The target is the sulfur carrier subunit of molybdopterin synthase from Pseudomonadota, a small protein that delivers sulfur during molybdenum cofactor synthesis.

Target sequence: MTSAAEPSTAAVTVLFFARLREELPQPRLHWPWSEAGTVNELRRDIAAQGNDWAALTEDLLVAVNQEMAGPEQTVKPGDEVAFFPPVTGG

Starting binder, a 63-residue minibinder with three helices: MSERERRFLRLVRTALEYLVRQGKSERYVRRFLARLLRDAESEEVERRLERYFDRIIRERARR

Co-folded model of the target and the binder:
């Protein structure tokens, strides 16, 4: 065990795909997240930045650590959260 | 194939399975895949996803 291990990963990796990747300023985020919360809390926290980020309040598909997740799924520091837009008519 | 490509492949496969299990039409799932293929970093990832899609759609049709 090394003492160099740093617990400064109090963040989540957030990935965006398809239309979200095209519409948002960044294809991924390293977002401050110090305690467990829900997918809904995470998306609303990010959406609070305003502007294009309001897209995260839409009905999106979500995966947490490579498994599809609902809005109440727990998200912990260090998790990977991926968002996909639903298919629309236009 | 890079680790990033493997992660993408797993994510999209998982999403496709989910949509099929949710009862989405073949047309809906095909459109979803088409949009995700734009994010694919290589032709190999594209081919693997297209074959996977064909397989899961064929399996649903047999039900």
């Amino acid at each position: 065990m090394t003492s160099a291990a740093e617990p400064s990963t109090a963040a989540v990796t957030v990935l965006f795909f398809a239309r979200l990747r095209e519409e948002l300023p960044q294809p991924r985020l390293h977002w401050p997240w110090s305690e467990a919360g829900t997918v809904n809390e995470l998306r609303r926290d990010i959406a609070a930045q305003g502007n294009d980020w309001a897209a995260l309040t839409e009905d999106l598909l979500v995966a947490v650590n490579q498994e599809m997740a609902g809005p109440e799924q727990t998200v912990k520091p260090g998790d990977e959260v991926a968002f996909f837009p639903p298919v629309t008519g236009g | 194939m890079s680790e990033r490509e493997r992660r993408f492949l797993r994510l999209v496969r998982t999403a496709l399975e989910y949509l099929v299990r949710q009862g989405k039409s073949e047309r809906y799932v095909r459109r979803f895949l088409a949009r995700l293929l734009r994010d694919a970093e290589s032709e190999e990832v594209e081919r693997r996803l297209e074959r996977y899609f064909d397989r899961i759609i064929r399996e649903r049709a047999r039900r």

The site centres on the target's hydrophobic strand residues L15, F17, L61, A82 and F84. Around them lie A18, R21, E22, Q66, M68, E80 and the tail from P85 to G90. The binder meets this surface with helices 1 and 2.

All structures and binding outcomes here come from computational models of the complex, with nothing measured. Each candidate adds replacements to the working design, the best so far, and is compared with it.

## Candidate 1

What happens with T14N in helix 1 and R35V and D39Y in helix 2? The candidate ranks far lower. Binder N14 trades contact with target M68 for a hydrogen bond to the target's Q66 backbone. Binder V35 reaches target A18, while Y39 lies against target F17, A18 and R21. Burying a polar amide may be costly, but the contacts do not settle the cause.

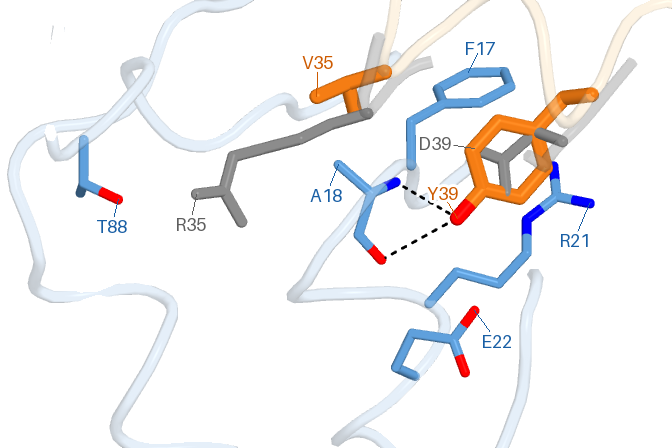
D39Y and R35V near target F17, A18 and R21, with old side chains gray, new ones orange and target residues blue. Throughout, dashed lines are the polar contacts of just the one model drawn; the discussion ignores those that don't recur across predictions.

## Candidate 2

How do F32M, L36T and R38Q, all in helix 2, fare? Predicted binding is much weaker, and no reliable complex emerges. The original side chains cover target F17, L61, F84 and V87 and form a salt bridge with target E22, so both hydrophobic cover and charge pairing probably suffer.

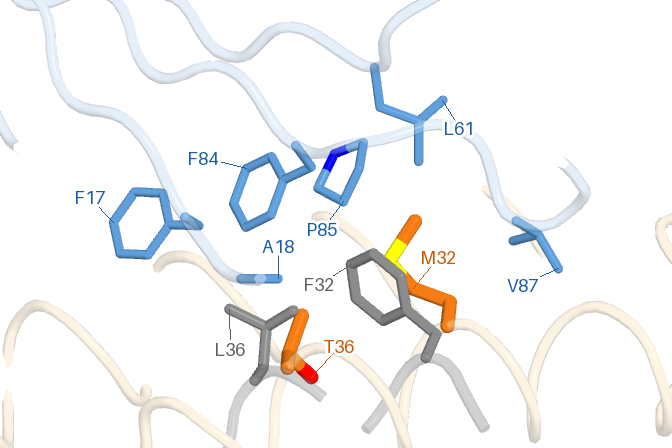
F32M and L36T beside target F17, L61, F84 and V87.

## Candidate 3

What about R10D, L11I and L19W in helix 1? They are predicted to be strongly deleterious, leaving the binder's placement uncertain. Binder R10 ordinarily hydrogen-bonds to target Q66, L11 nestles among target F17, A82 and F84, and L19 meets target L61. Shortening, rebranching or enlarging these side chains may spoil the fit.

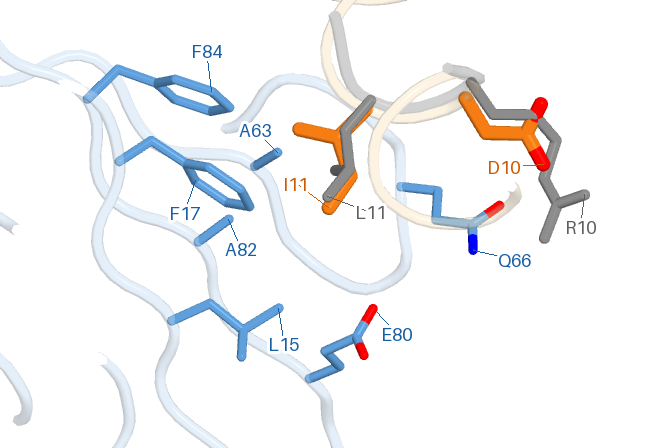
L11I and R10D near target F17, Q66, A82 and F84.

## Candidate 4

Where do R7Y, R10S and Y18M in helix 1 lead? The candidate ranks far lower, without a dependable binding arrangement. It gives up the binder's salt bridge to target E80, the arginine that reaches target Q66 and the ring against target M68. Any of these losses could contribute.

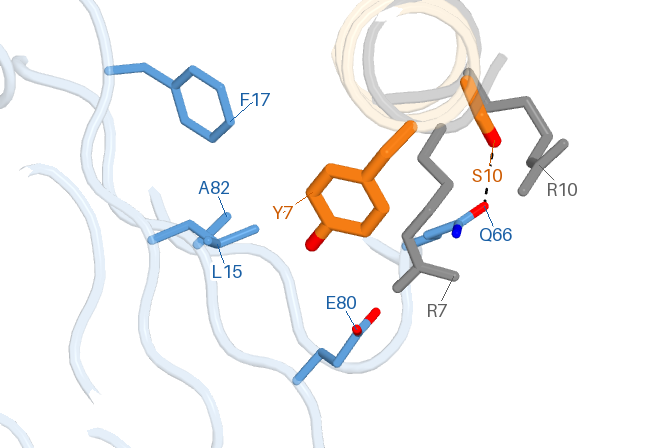
R7Y and R10S near target Q66 and E80.

## Candidate 5

What follows from F8Y and A15L in helix 1 with D39R in helix 2? They are predicted to destabilize the complex greatly, and the model cannot place the binder with certainty. Binder F8 originally touches target F17, and A15 grazes target M68, where leucine might crowd. Binder D39 lies against target R21, which could repel an arginine.

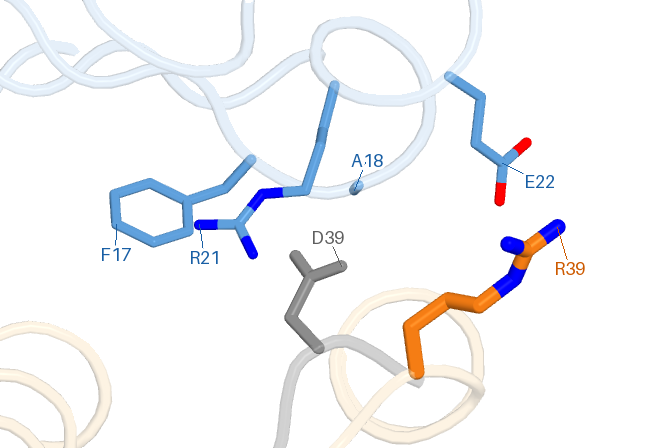
D39R laid onto the earlier design's pose, near target A18, R21 and E22.

## Candidate 6

What is the effect of R4E and T14V in helix 1 and R51A in helix 3? The set is predicted to be neutral, so the working design stays. Binder E4 gains a salt bridge with target R28, and V14 touches target Q66 and E67 as well as M68. Perhaps offsetting this, binder R7 nears the like-charged target R28 and L11 loses target F84. Position 51 makes no lasting contact.

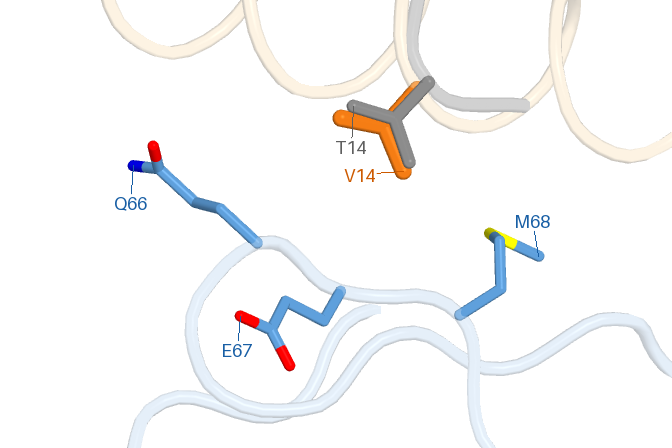
T14V beside target Q66, E67 and M68.

## Candidate 7

How does the binder respond to T14A in helix 1 with R35E and L36N in helix 2? It is predicted to bind more tightly and becomes the working design. Binder A14 keeps target M68, which A15 now also contacts, and D39 gains a salt bridge with target R21. Binder E35 only brushes the target, while N36 keeps target F84 but loses F17. The smaller alanine may let helix 1 settle closer, though no replacement can be credited alone.

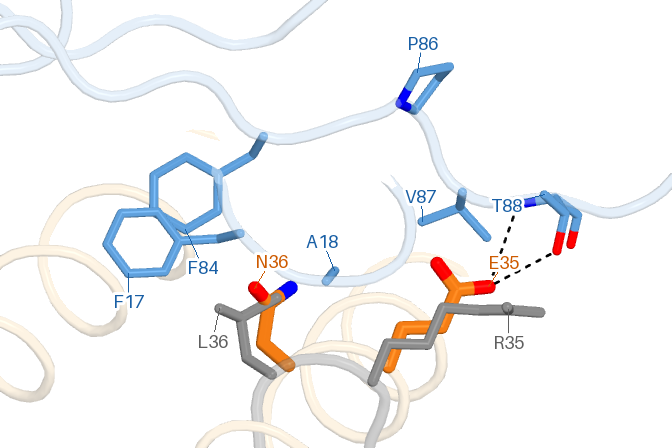
L36N and R35E near target F17, A18, F84 and V87.

## Candidate 8

What do R7E and Y18H in helix 1 and V45A in helix 3 do? The candidate ranks lower. Binder E7 pairs with target R28 but sits near the like-charged E80, arginine's former partner. Binder H18 keeps target M68 and loses L61. Position 45 is off the interface, so any effect there is probably on the binder's fold.

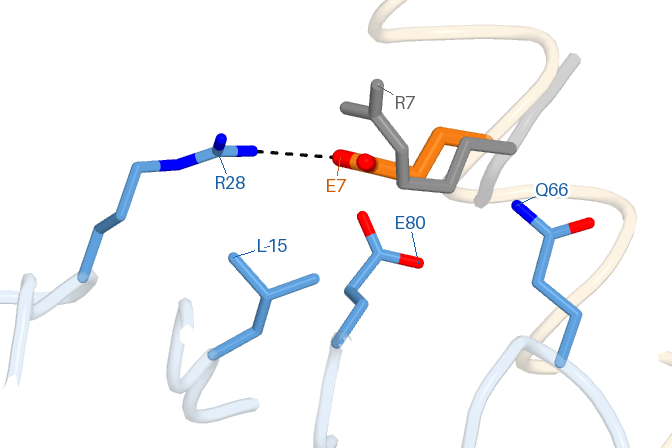
R7E near target L15, R28 and E80.

## Candidate 9

What comes of R13Q and A15P in helix 1 and R48E in helix 3? Together they are predicted to be beneficial, and all three join the working design. Binder P15 touches target F84 as well as M68, while positions 13 and 48 stay off the interface. Binder L11 shifts from target A82 to L15, and binder Y18 and N36 loosen from target L61 and F84, respectively. Proline's compact ring may suit this hydrophobic spot, although it usually strains a helix.

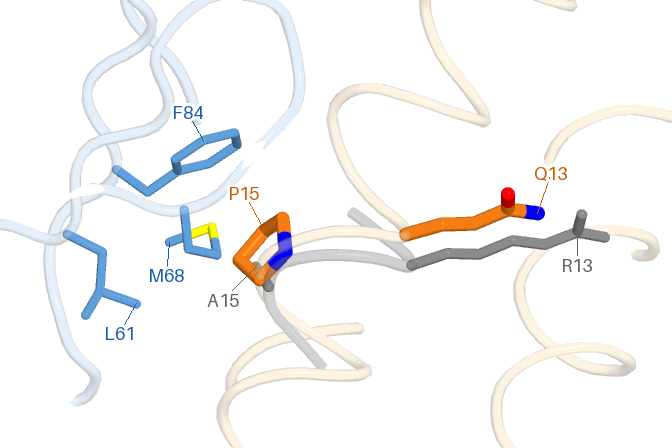
A15P and R13Q, with target L61, M68 and F84.

## Candidate 10

How do E3A in helix 1, K24Y in a loop and I57E in helix 3 compare? The candidate ranks far lower and yields no trustworthy complex. None of the original residues steadily touches the target, so contacts cannot explain this. A charge in place of isoleucine might disturb the helical bundle.

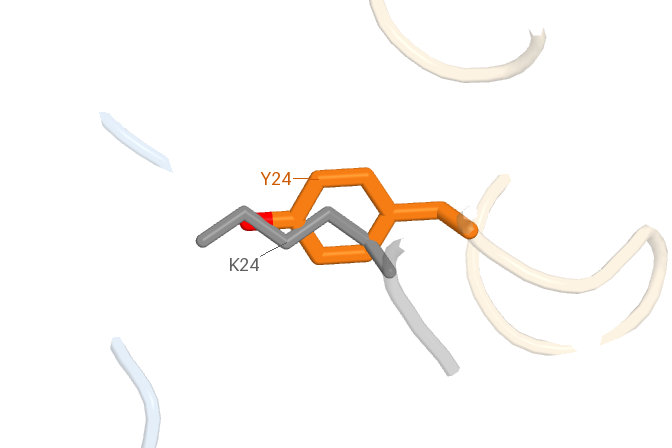
K24Y, with no target residue close enough to be drawn.

## Candidate 11

What if helix 1 takes E3A, R7E and A14L? The ranking is about unchanged, and the working design stands. Binder L14 adds target Q66 to its M68 contact, while R10 lets go of Q66. Binder E7 turns the salt bridge with target E80 into a like-charge encounter, and A3 remains clear of the target. That bridge therefore seems dispensable here, unless the leucine compensates.

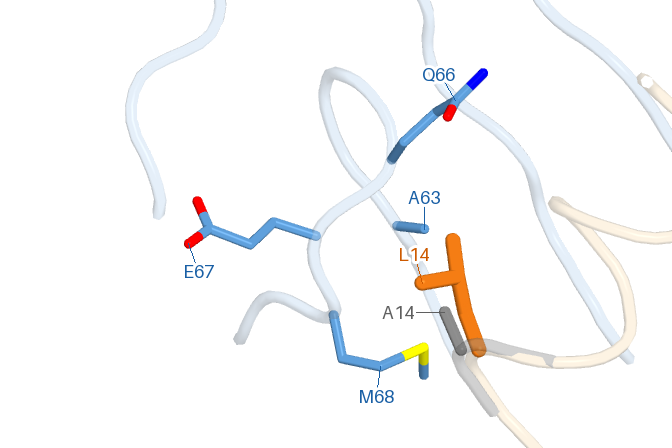
A14L beside target Q66, E67 and M68.

## Candidate 12

What results from Y28E, F32M and E35M in helix 2? The binder is predicted to bind more weakly. Its E28 loses tyrosine's packing and backbone hydrogen bond at target V87, M32 no longer reaches target L61, and M35 merely skims the surface. The two aromatic rings probably hold this region better than flexible chains do.

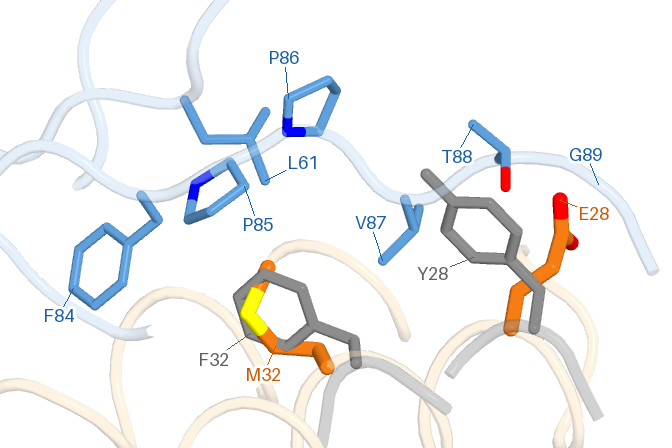
F32M and Y28E near target L61, F84 and V87.

## Candidate 13

How do A14R in helix 1 and F32W and D39W in helix 2 perform? They are predicted to be strongly deleterious. Binder R14 gains a salt bridge with target E67, and W32 a hydrogen bond to the target's P85 backbone. However, binder W39 forfeits the salt bridge with target R21, and Y28 loses its hydrogen bond to target V87. The added bulk may displace better interactions than it creates.

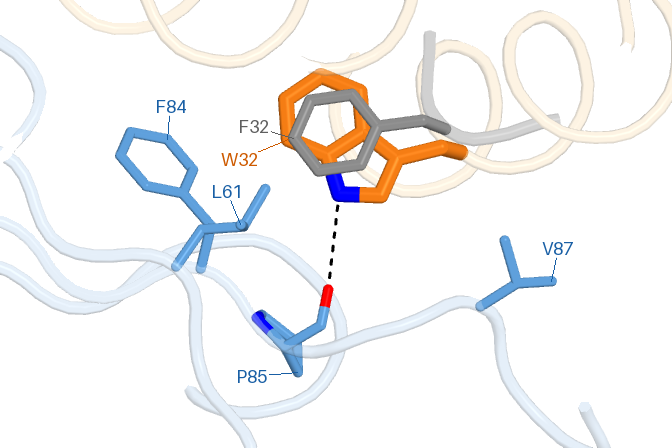
F32W among target L61, F84, P85 and V87.

## Candidate 14

What happens with L11G in helix 1 and Y28M and R38D in helix 2? The candidate ranks far lower. Binder G11 leaves target L15, F17 and Q66 without leucine's cover, and glycine also tends to weaken helices. Binder M28 touches target V87 without the hydrogen bond, and D38 cannot pair with the acidic target E22.

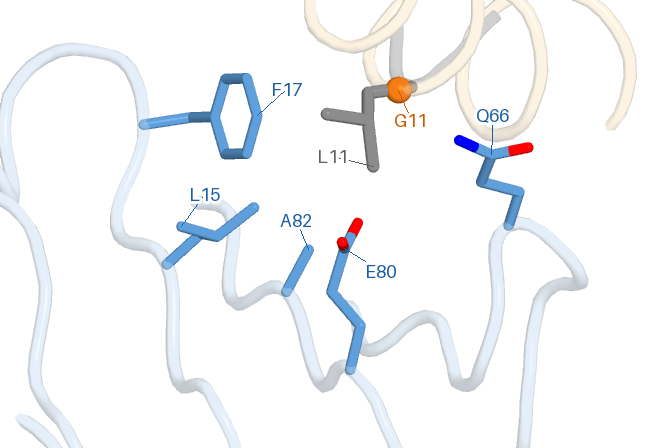
L11G near target L15, F17 and Q66.

## Candidate 15

Where do V12S and L19F in helix 1 and N36Y in helix 2 take the design? Predicted binding is far weaker, with no settled placement. In the working design, binder V12 touches target F17, L19 touches target L61, and N36 sits just off target F17 and F84. Serine offers less hydrophobic surface, and the two rings may not fit.

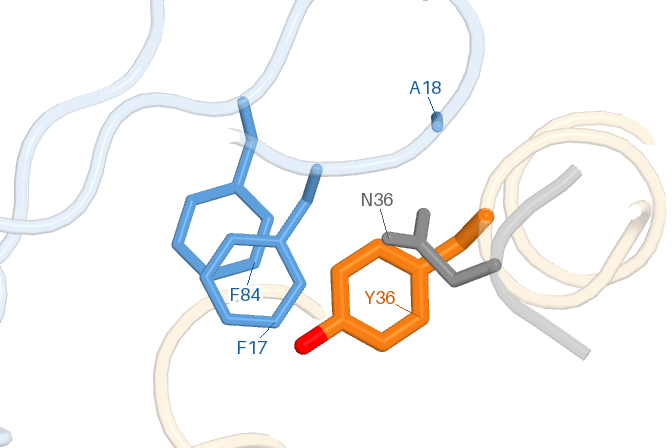
N36Y laid onto the earlier design's pose, near target F17, A18 and F84.

## Candidate 16

What about R10Y in helix 1 with E35D and N36D in helix 2? They are predicted to destabilize the complex severely, and its geometry is uncertain. The binder loses the arginine that bonds to target Q66. Its D36 would also bring a charge beside the nonpolar target F17 and F84, a plausible penalty.

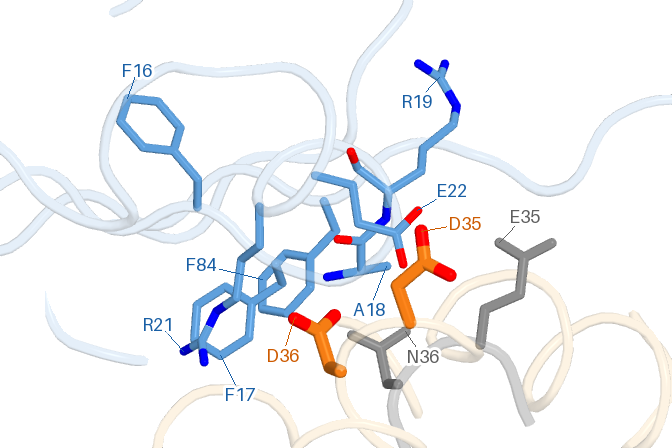
N36D and E35D laid onto the earlier design's pose, near target F17, A18 and F84.

## Candidate 17

How do L19A in helix 1 and F32S and D39F in helix 2 fare? The candidate ranks far lower, with no credible docking. The smaller side chains would likely uncover target L61, F84 and V87, and phenylalanine cannot reproduce binder D39's salt bridge with target R21.

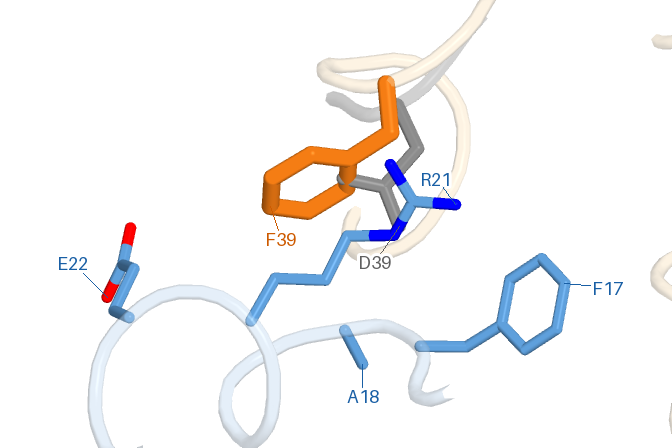
D39F near target F17, A18 and R21.

## Candidate 18

What do L11Y in helix 1 and R31S and F32L in helix 2 bring? The binder is predicted to bind much more weakly. Its Y11 gains a hydrogen bond to target E80, and E35 pairs with target R19. Yet binder S31 scarcely reaches target V87, and L32 loses target L61 and F84. The new polar contacts apparently do not repay the lost hydrophobic packing.

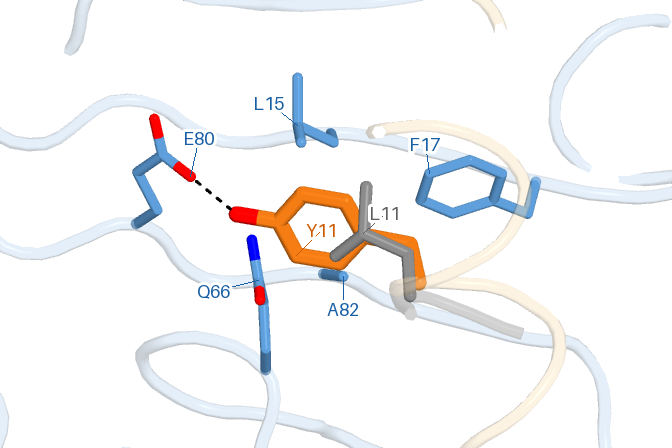
L11Y among target L15, F17, Q66, E80 and A82.

## Candidate 19

What is the effect of A14V and P15A in helix 1 and R51A in helix 3? They are predicted to be neutral and are not kept. Binder V14 spreads across target Q66, E67 and M68, while A15 retains target F84 but loses M68. Binder A51 stays away from the target, and R38 loses its bridge to target E22. Neither the proline nor that bridge appears essential in this setting.

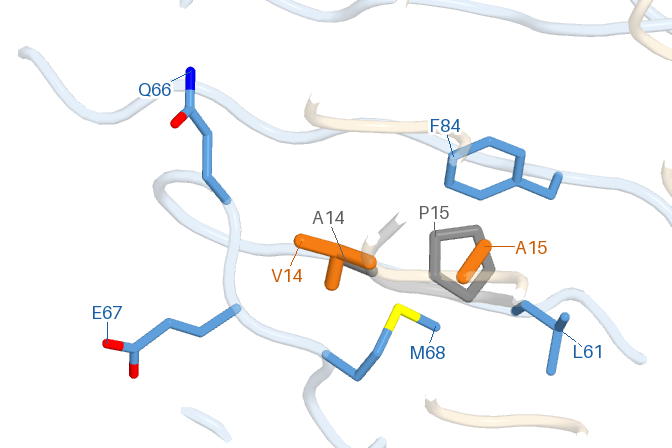
A14V and P15A near target Q66, M68 and F84.

## The resulting design

Candidate 9 is the best overall, ranking higher than the start with a confidently modelled interface. It carries R13Q, T14A, A15P, R35E, L36N and R48E.

Final sequence: MSERERRFLRLVQAPLEYLVRQGKSERYVRRFLAENLRDAESEEVERELERYFDRIIRERARR

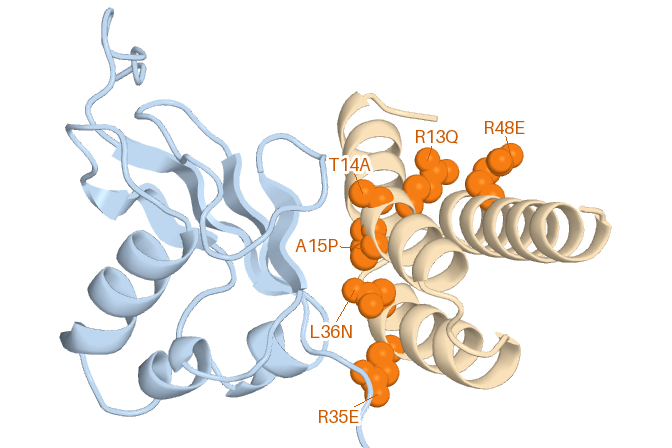
The final complex, with the target pale blue, the binder pale orange and side chains that differ from the start as orange spheres.

Because replacements always come in groups, preferences at single positions are inferences. The predictions favor a hydrophobic centre, with binder L11 against target L15 and F17, F8 and V12 against target F17, L19 against target L61, and F32 spanning target L61, F84 and V87. Facing target M68, binder position 14 accepts nonpolar side chains from alanine to leucine, while position 15 suits compact alanine or proline.

At the rim, the predictions favor binder D39 opposite target R21, Y28 bonded to the target's V87 backbone, and R10 near target Q66. The salt bridges from binder R7 to target E80 and R38 to target E22 seem more negotiable. The models argue against resizing binder residues 11, 19 and 32, placing bulky or positive side chains at 39, and trading central packing for extra polar contacts.